Substitutions in a minibinder against PilZ

The target is pilus assembly protein PilZ from Desulfuromonas sp., possibly a single domain of it.

Target sequence: MRGSIYKAMTEKRTGQDKRVNIKLTVNFGTRDISNLGFTEDISASGIFLKTARVYPVGTNLKIEITTDDGEIIRILGYVHWSKEVPPNLVWTVNDAGMGIQIIRFVCGQDIYFRLLKE

Starting binder sequence: MSVERRIRRLERRADEAFERYGNPQVAADAYAFLKLVKEALDDPLFRRAFRRAYRSLERAIERGDNEEIMRLARRFQRLYAAAQRRKRRRR

Structure prediction before any mutation:
Amino acid sequence: MRGSIYKAMTEKRTGQDKRVNIKLTVNFGTRDISNLGFTEDISASGIFLKTARVYPVGTNLKIEITTDDGEIIRILGYVHWSKEVPPNLVWTVNDAGMGIQIIRFVCGQDIYFRLLKE
Amino acid sequence: MSVERRIRRLERRADEAFERYGNPQVAADAYAFLKLVKEALDDPLFRRAFRRAYRSLERAIERGDNEEIMRLARRFQRLYAAAQRRKRRRR
Repeated sequence: MRGSIYKAMTEKRTGQDKRVNIKLTVNFGTRDISNLGFTEDISASGIFLKTARVYPVGTNLKIEITTDDGEIIRILGYVHWSKEVPPNLVWTVNDAGMGIQIIRFVCGQDIYFRLLKE
Repeated sequence: MSVERRIRRLERRADEAFERYGNPQVAADAYAFLKLVKEALDDPLFRRAFRRAYRSLERAIERGDNEEIMRLARRFQRLYAAAQRRKRRRR
């Protein structure tokens, strides 16, 4: 039992999930979703957010993704890694932003997983 | 003034506001908004909306008014989605 739990956590942490390159607008924050950013890629367990507004590793974030069709996905996640750059460099530095680990879906989980198959 | 020159001018205003206020929030919000704009500029309706909003956005950045920047950004997120839907329908 212990080995199964550890392996599952390690696999999610190592990013073994398939990643899809998709650019969707995102609002996010700790209490209010007042910050704007974009996804760069997404997976079953994680989101790469392109943003100059980063939070410390371990911070819980509320995340709202808006699809091109206007559908809403709401997620609770935490900051797995961050790389802060000056705002004018966010879109030229490949790894700038935050890697988010998904804790749970508040709504729109079926929409999110449909995006992963596209 | 072309839309491209307006974007570059807004980027300069964002850099100036960043230095003036010592707060990255204004610049971060402005650059995120301008990225959204750049991704939808080929849509005529979106472009017209941006032209109409240009002065309000410039003023908000100059004054460090994050609430106004984000109010405009929320409106433009909806316009962006509509522009992307129109782009798909053309194909």

All structures and binding effects here come from computation, and none has been measured.

Mutant 1. R88Q replaces an arginine in binder helix 4 that forms a salt bridge with D69, in a target loop. The predicted effect is unfavorable for binding. The mutant cannot be placed on the target with confidence. Glutamine is polar but uncharged, so the likely cost is the lost attraction to the aspartate. The starting binder remains the working design.

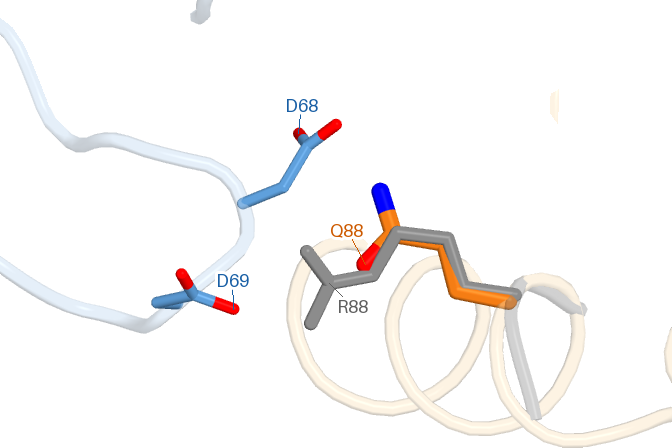
R88Q overlaid on the earlier design's pose near target D68 and D69, with the old side chain gray, the new one orange and target residues blue. Here and below, any dashes link polar atoms that lie close in one sampled model; the text follows the consensus of the predictions, so the two can differ.

Mutant 2. A32L enlarges a helix 2 alanine that rests against target L36. The substitution is predicted to impair binding, and it is dropped. No reliable bound arrangement emerges. Leucine suits a hydrophobic neighbor chemically, but it may be too large where the helix lies this close to the target strand.

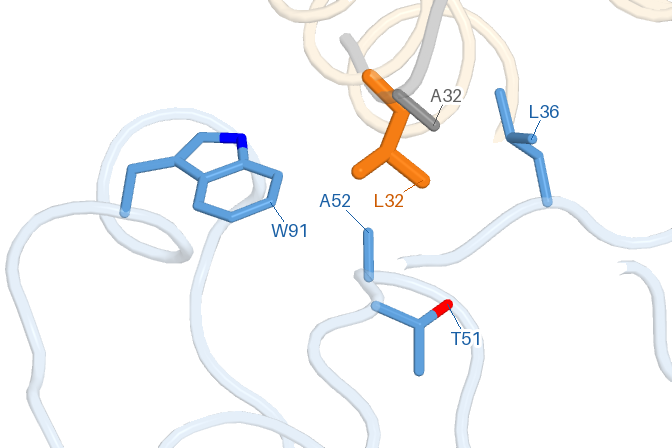
A32L with target L36, T51, A52 and W91.

Mutant 3. Y31S, A32V and R85M come together. In the working design, Y31 lies against target P87 and N88, A32 against target L36, and R85 against target D69. Swap in all three and the design ends up a weaker binder by prediction, so none is kept. Its position on the target is uncertain. Losing the broad tyrosine ring is one plausible cause, but this mutant cannot separate the substitutions.

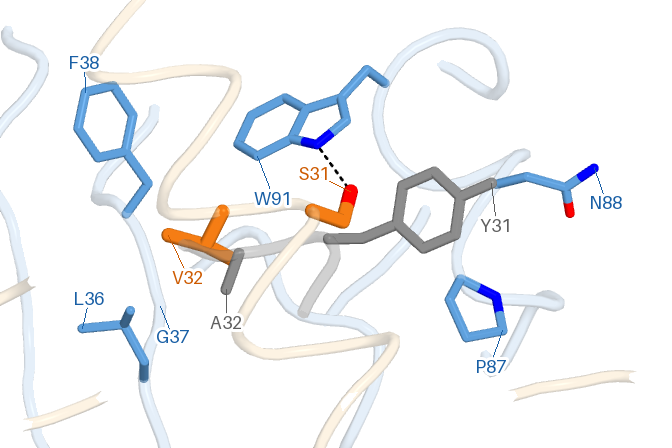
A32V and Y31S with target L36, F38, P87, N88 and W91.

Mutant 4. A27E puts an acid in place of a helix 2 alanine that contacts target P87. Predicted affinity declines from the working design, and A27 stays. The complex is too uncertain to show new contacts. A methyl group fits well against a proline ring, whereas glutamate probably brings too much length and a charge that is costly to bury.

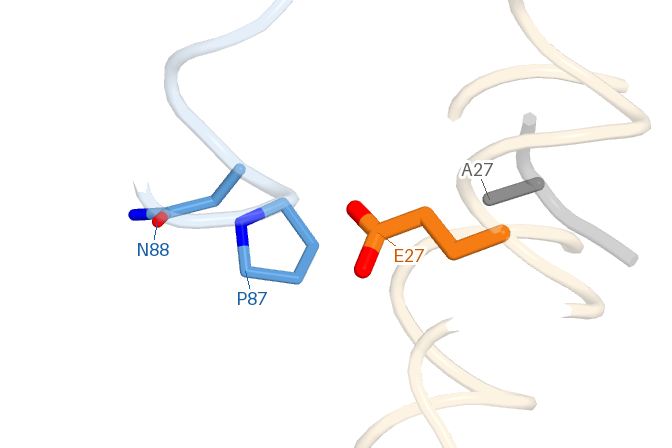
A27E with target P87 and N88.

Mutant 5. Y31I changes only the helix 2 tyrosine that covers target P87 and N88. The computed consequence for complex formation is a loss, and the substitution is discarded. There is no dependable model of the bound mutant. Isoleucine is hydrophobic but lacks a flat aromatic face, which often pairs well with proline, so shape may matter here as much as hydrophobicity.

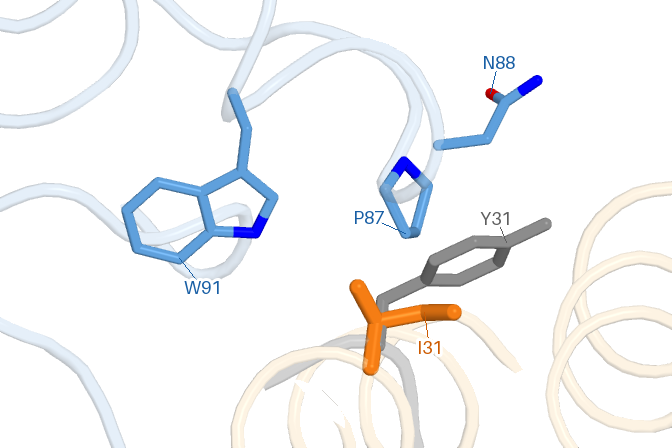
Y31I with target P87, N88 and W91.

Mutant 6. Y31Q puts a flexible amide at the same site against target P87 and N88. After this substitution, the binder is expected to hold the target more loosely than the working design does. Again the binding geometry is unresolved. With both an aliphatic and a polar replacement faring worse, the ring itself appears to be what this patch favors. Y31 is retained.

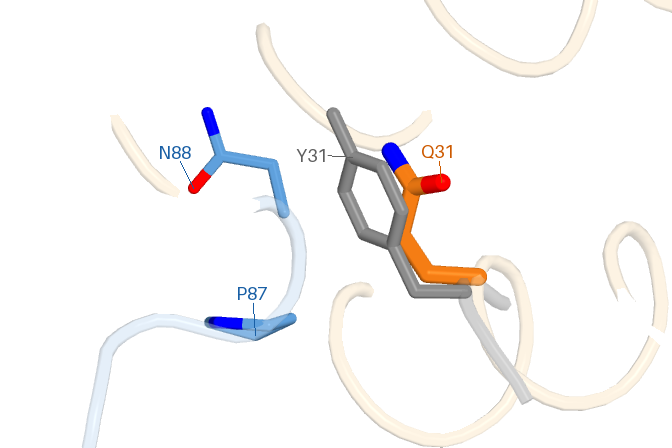
Y31Q with target P87 and N88.

Mutant 7. R85L replaces a helix 4 arginine that leans on target D69 without forming a salt bridge. The predicted effect is about neutral for binding. L85 only grazes target D68 and D69. The charge at binder position 85 therefore seems to matter less in this design than the one at 88. The working design keeps R85.

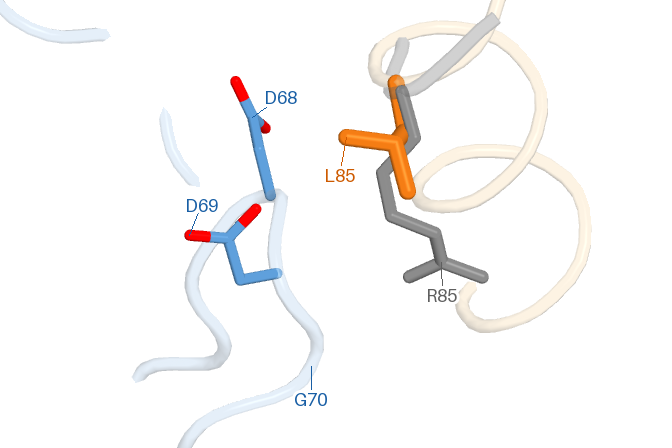
R85L with target D68, D69 and G70.

Mutant 8. Q77R alters a helix 4 glutamine that hydrogen-bonds to target T25 and N27 and sits against target T25 and L36. The substitution is predicted to weaken binding and is not carried forward. The mutant has no well-defined placement. Arginine is longer, and its side chain donates hydrogen bonds without accepting them, so it probably cannot reproduce the amide's fit to these strand residues.

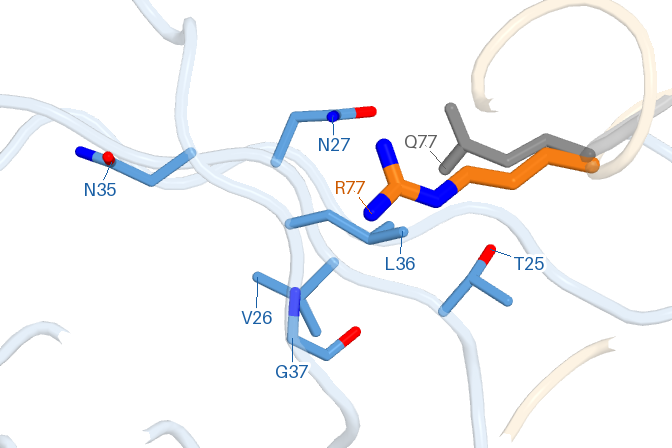
Q77R overlaid on the earlier design's pose, with target T25, N27, N35 and L36.

Mutant 9. A73G removes the methyl group of a helix 4 alanine that only brushes target L36. With glycine swapped in, the design ends up a weaker predicted binder, so A73 stays. No trustworthy complex is obtained. So light a contact hardly explains the result. Glycine tends to destabilize helices, and it may loosen the one that presents Q77 to the target.

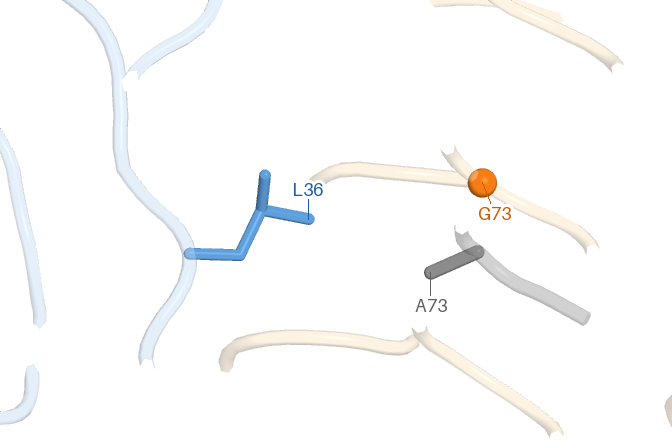
A73G with target L36.

Mutant 10. R88I puts a branched hydrocarbon in place of the binder arginine paired with target D69. Computed affinity falls below that of the working design, and the substitution is set aside. Where the mutant would sit is unclear. Polar glutamine and nonpolar isoleucine both do worse than arginine, which suggests that this acidic loop favors a long, positively charged partner.

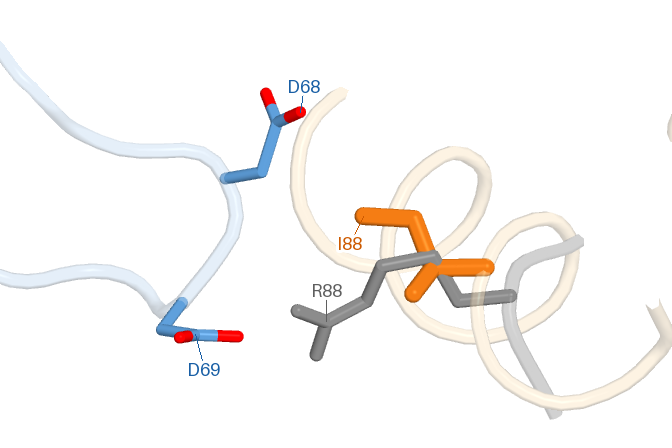
R88I overlaid on the earlier design's pose, with target D68 and D69.

Mutant 11. Q77N shortens the binder glutamine that hydrogen-bonds to target T25 and N27, while keeping its amide. For complex formation, the prediction is a loss. The model does not settle on a convincing arrangement. Asparagine may simply fall short of the target strand, and together with Q77R this points to a need for both glutamine's chemistry and its length. Q77 is retained.

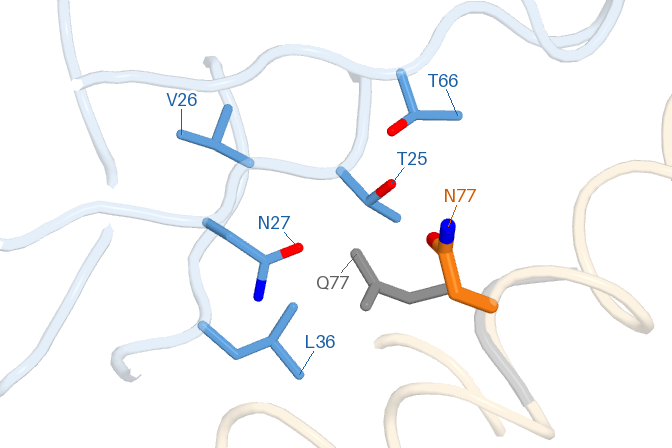
Q77N overlaid on the earlier design's pose, with target T25, N27, L36 and T66.

Mutant 12. Q25R, A32V and R74W are combined. Beforehand, Q25 hydrogen-bonds to target N35, A32 contacts target L36, and R74 makes only glancing contact with target S34. After these substitutions, the binder is predicted to hold on about as tightly as the working design does. V32 reaches target W91 as well as L36, and W74 lies against target I33. R25, however, loses the hydrogen bond and sits near the like charge of target R53. Added hydrophobic contact may offset that repulsion, though no single effect is isolated. Valine can evidently fit at binder position 32, at least in this combination. The working design is unchanged.

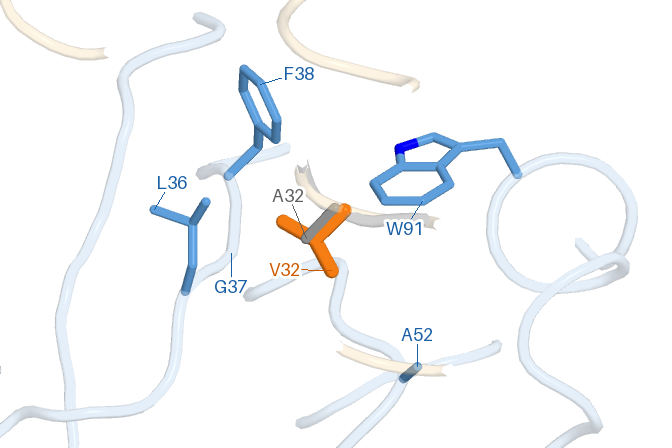
A32V with target L36, F38, A52 and W91.

Mutant 13. Q84H replaces a helix 4 glutamine that lies alongside target D68. The modelled effect is unfavorable for binding, and Q84 stays. The bound arrangement is uncertain, and the contacts offer no clear explanation. The rigid, mostly neutral histidine ring may adapt to the loop less easily than glutamine does.

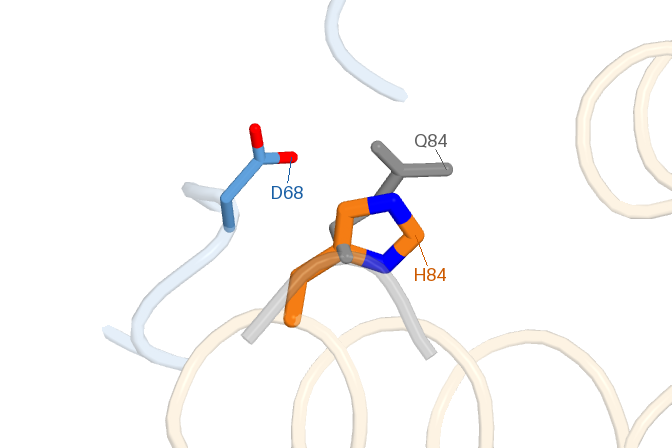
Q84H overlaid on the earlier design's pose, with target D68.

Mutant 14. M70T shortens a helix 4 methionine that skims target N27, S34, N35 and L36. The substitution is predicted to impair binding and is dropped. No credible placement is found. Methionine's contacts are light, but its flexible chain may fill space over the target strands that threonine leaves empty. Threonine is also less suited to a helix.

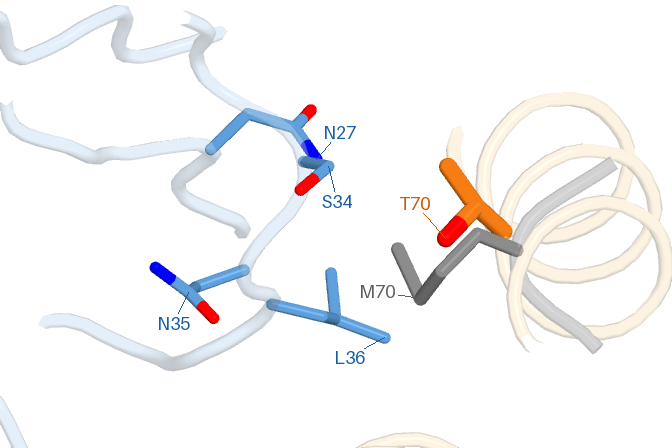
M70T with target N27, S34, N35 and L36.

Mutant 15. D15Y replaces a helix 1 aspartate that just reaches target N88. Swap in tyrosine and the design ends up a stronger binder by prediction. Y15 now rests against target N88. Elsewhere, binder F18 gains contact with target P86, and binder D29 hydrogen-bonds to the backbone of target L36. The ring probably offers more surface than the short acid and helps seat the neighboring parts of the binder. This mutant becomes the working design.

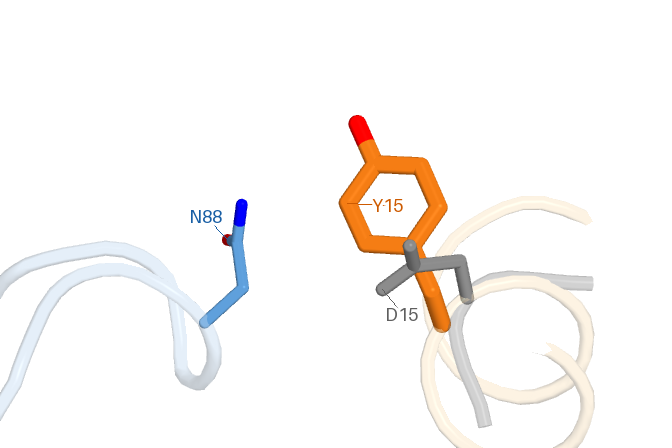
D15Y with target N88.

Mutant 16. D29N neutralizes the helix 2 aspartate that hydrogen-bonds to the backbone of target L36. Predicted affinity shows a large improvement over the working design. N29 hydrogen-bonds to the backbone of target S34 and L36, and it both hydrogen-bonds to and lies against target N35. Binder N66 also gains a hydrogen bond to the target S34 backbone, while binder M70 settles against target N35 and binder R74 against target N27. The likely reason is that an amide both donates and accepts, matching the carbonyl and NH groups along a strand edge without burying a charge. The working design now carries D15Y and D29N.

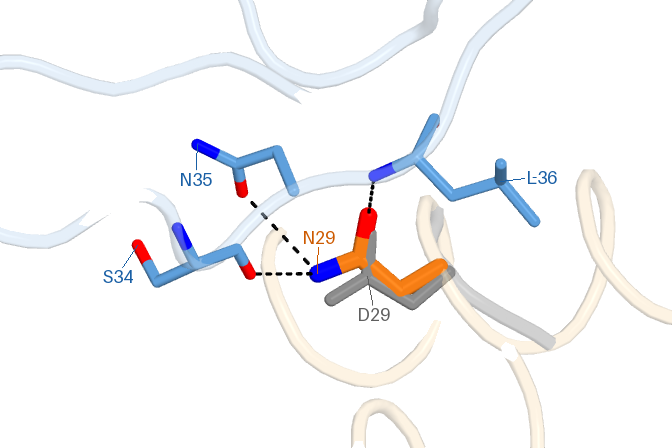
D29N with target S34, N35 and L36.

Mutant 17. F18E, N29E and R88I come together. In the working design, F18 covers target P86 and P87, N29 hydrogen-bonds along target S34 to L36, and R88 forms salt bridges with target D68 and D69. The computed consequence for complex formation is a large loss, and all three are discarded. The mutant cannot be positioned reliably. It gives up an aromatic contact, the strand-binding amide and a favorable charge at once. R88I was already unfavorable alone in the starting binder, but each substitution's share here is unknown.

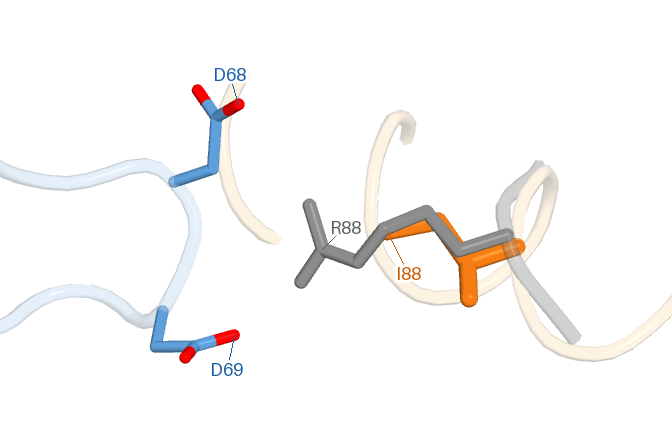
R88I overlaid on the earlier design's pose, with target D68 and D69.

Mutant 18. F18Y, K35E and A81V are combined. Beforehand, F18 contacts target P86 and P87, K35 lies against target F38 and W91, and A81 touches target D68. After these substitutions, the binder is predicted to hold the target more tightly than the working design does. Y18 keeps the proline contacts. E35 stays against target F38 and W91 and adds a salt bridge with target K23, while V81 meets target D69 and G70. Binder E39 gains contact with target K23, and binder R85 hydrogen-bonds to the target D69 backbone. Binder Q77 and Y80 lose their packing against target T25, though Q77 keeps its hydrogen bonds. Charge reversal near target K23 is a plausible contributor, but the gain belongs to the set. All three are carried forward.

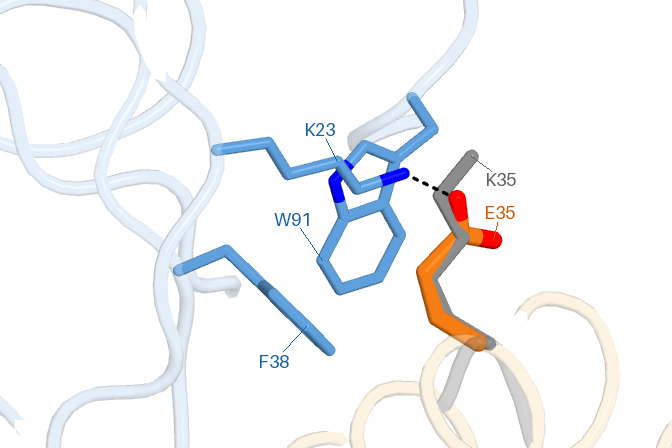
K35E with target K23, F38 and W91.

Mutant 18 is the best design overall, carrying D15Y, F18Y, D29N, K35E and A81V. It is predicted to bind far better than the starting binder, and its interface is modelled with confidence.

Final binder sequence: MSVERRIRRLERRAYEAYERYGNPQVAANAYAFLELVKEALDDPLFRRAFRRAYRSLERAIERGDNEEIMRLARRFQRLYVAAQRRKRRRR

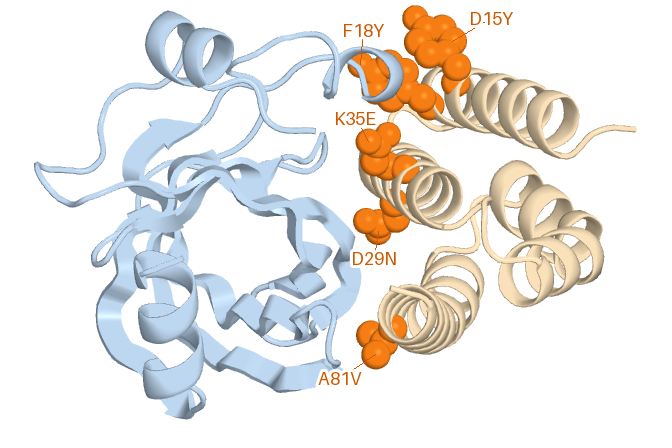
The whole final complex, with the target pale blue, the binder pale orange and side chains that differ from the start as orange spheres.

Along the target strand from S34 to L36, the predictions favor neutral amides. Asparagine at binder position 29 gives the largest gain from a single substitution, supported by binder Q25 and N66. Binder position 77 favors glutamine, over a shorter amide or arginine, for hydrogen bonding to target T25 and N27. Around target P86 to N88, aromatic rings are favored at binder positions 15 and 31, with another at 18 and a small alanine at 27. Near target L36, binder position 32 suits alanine and may tolerate valine, while binder M70 and A73 are best kept.

The predictions also favor complementary charge: arginine at binder position 88 for target D68 and D69 and, less certainly, glutamates at 35 and 39 for target K23. Binder position 84 prefers glutamine to histidine, whereas 85 appears more tolerant. In the binder, they argue against removing the ring at 31 or the charge at 88, and against glutamate at 27, leucine at 32, threonine at 70 and glycine at 73.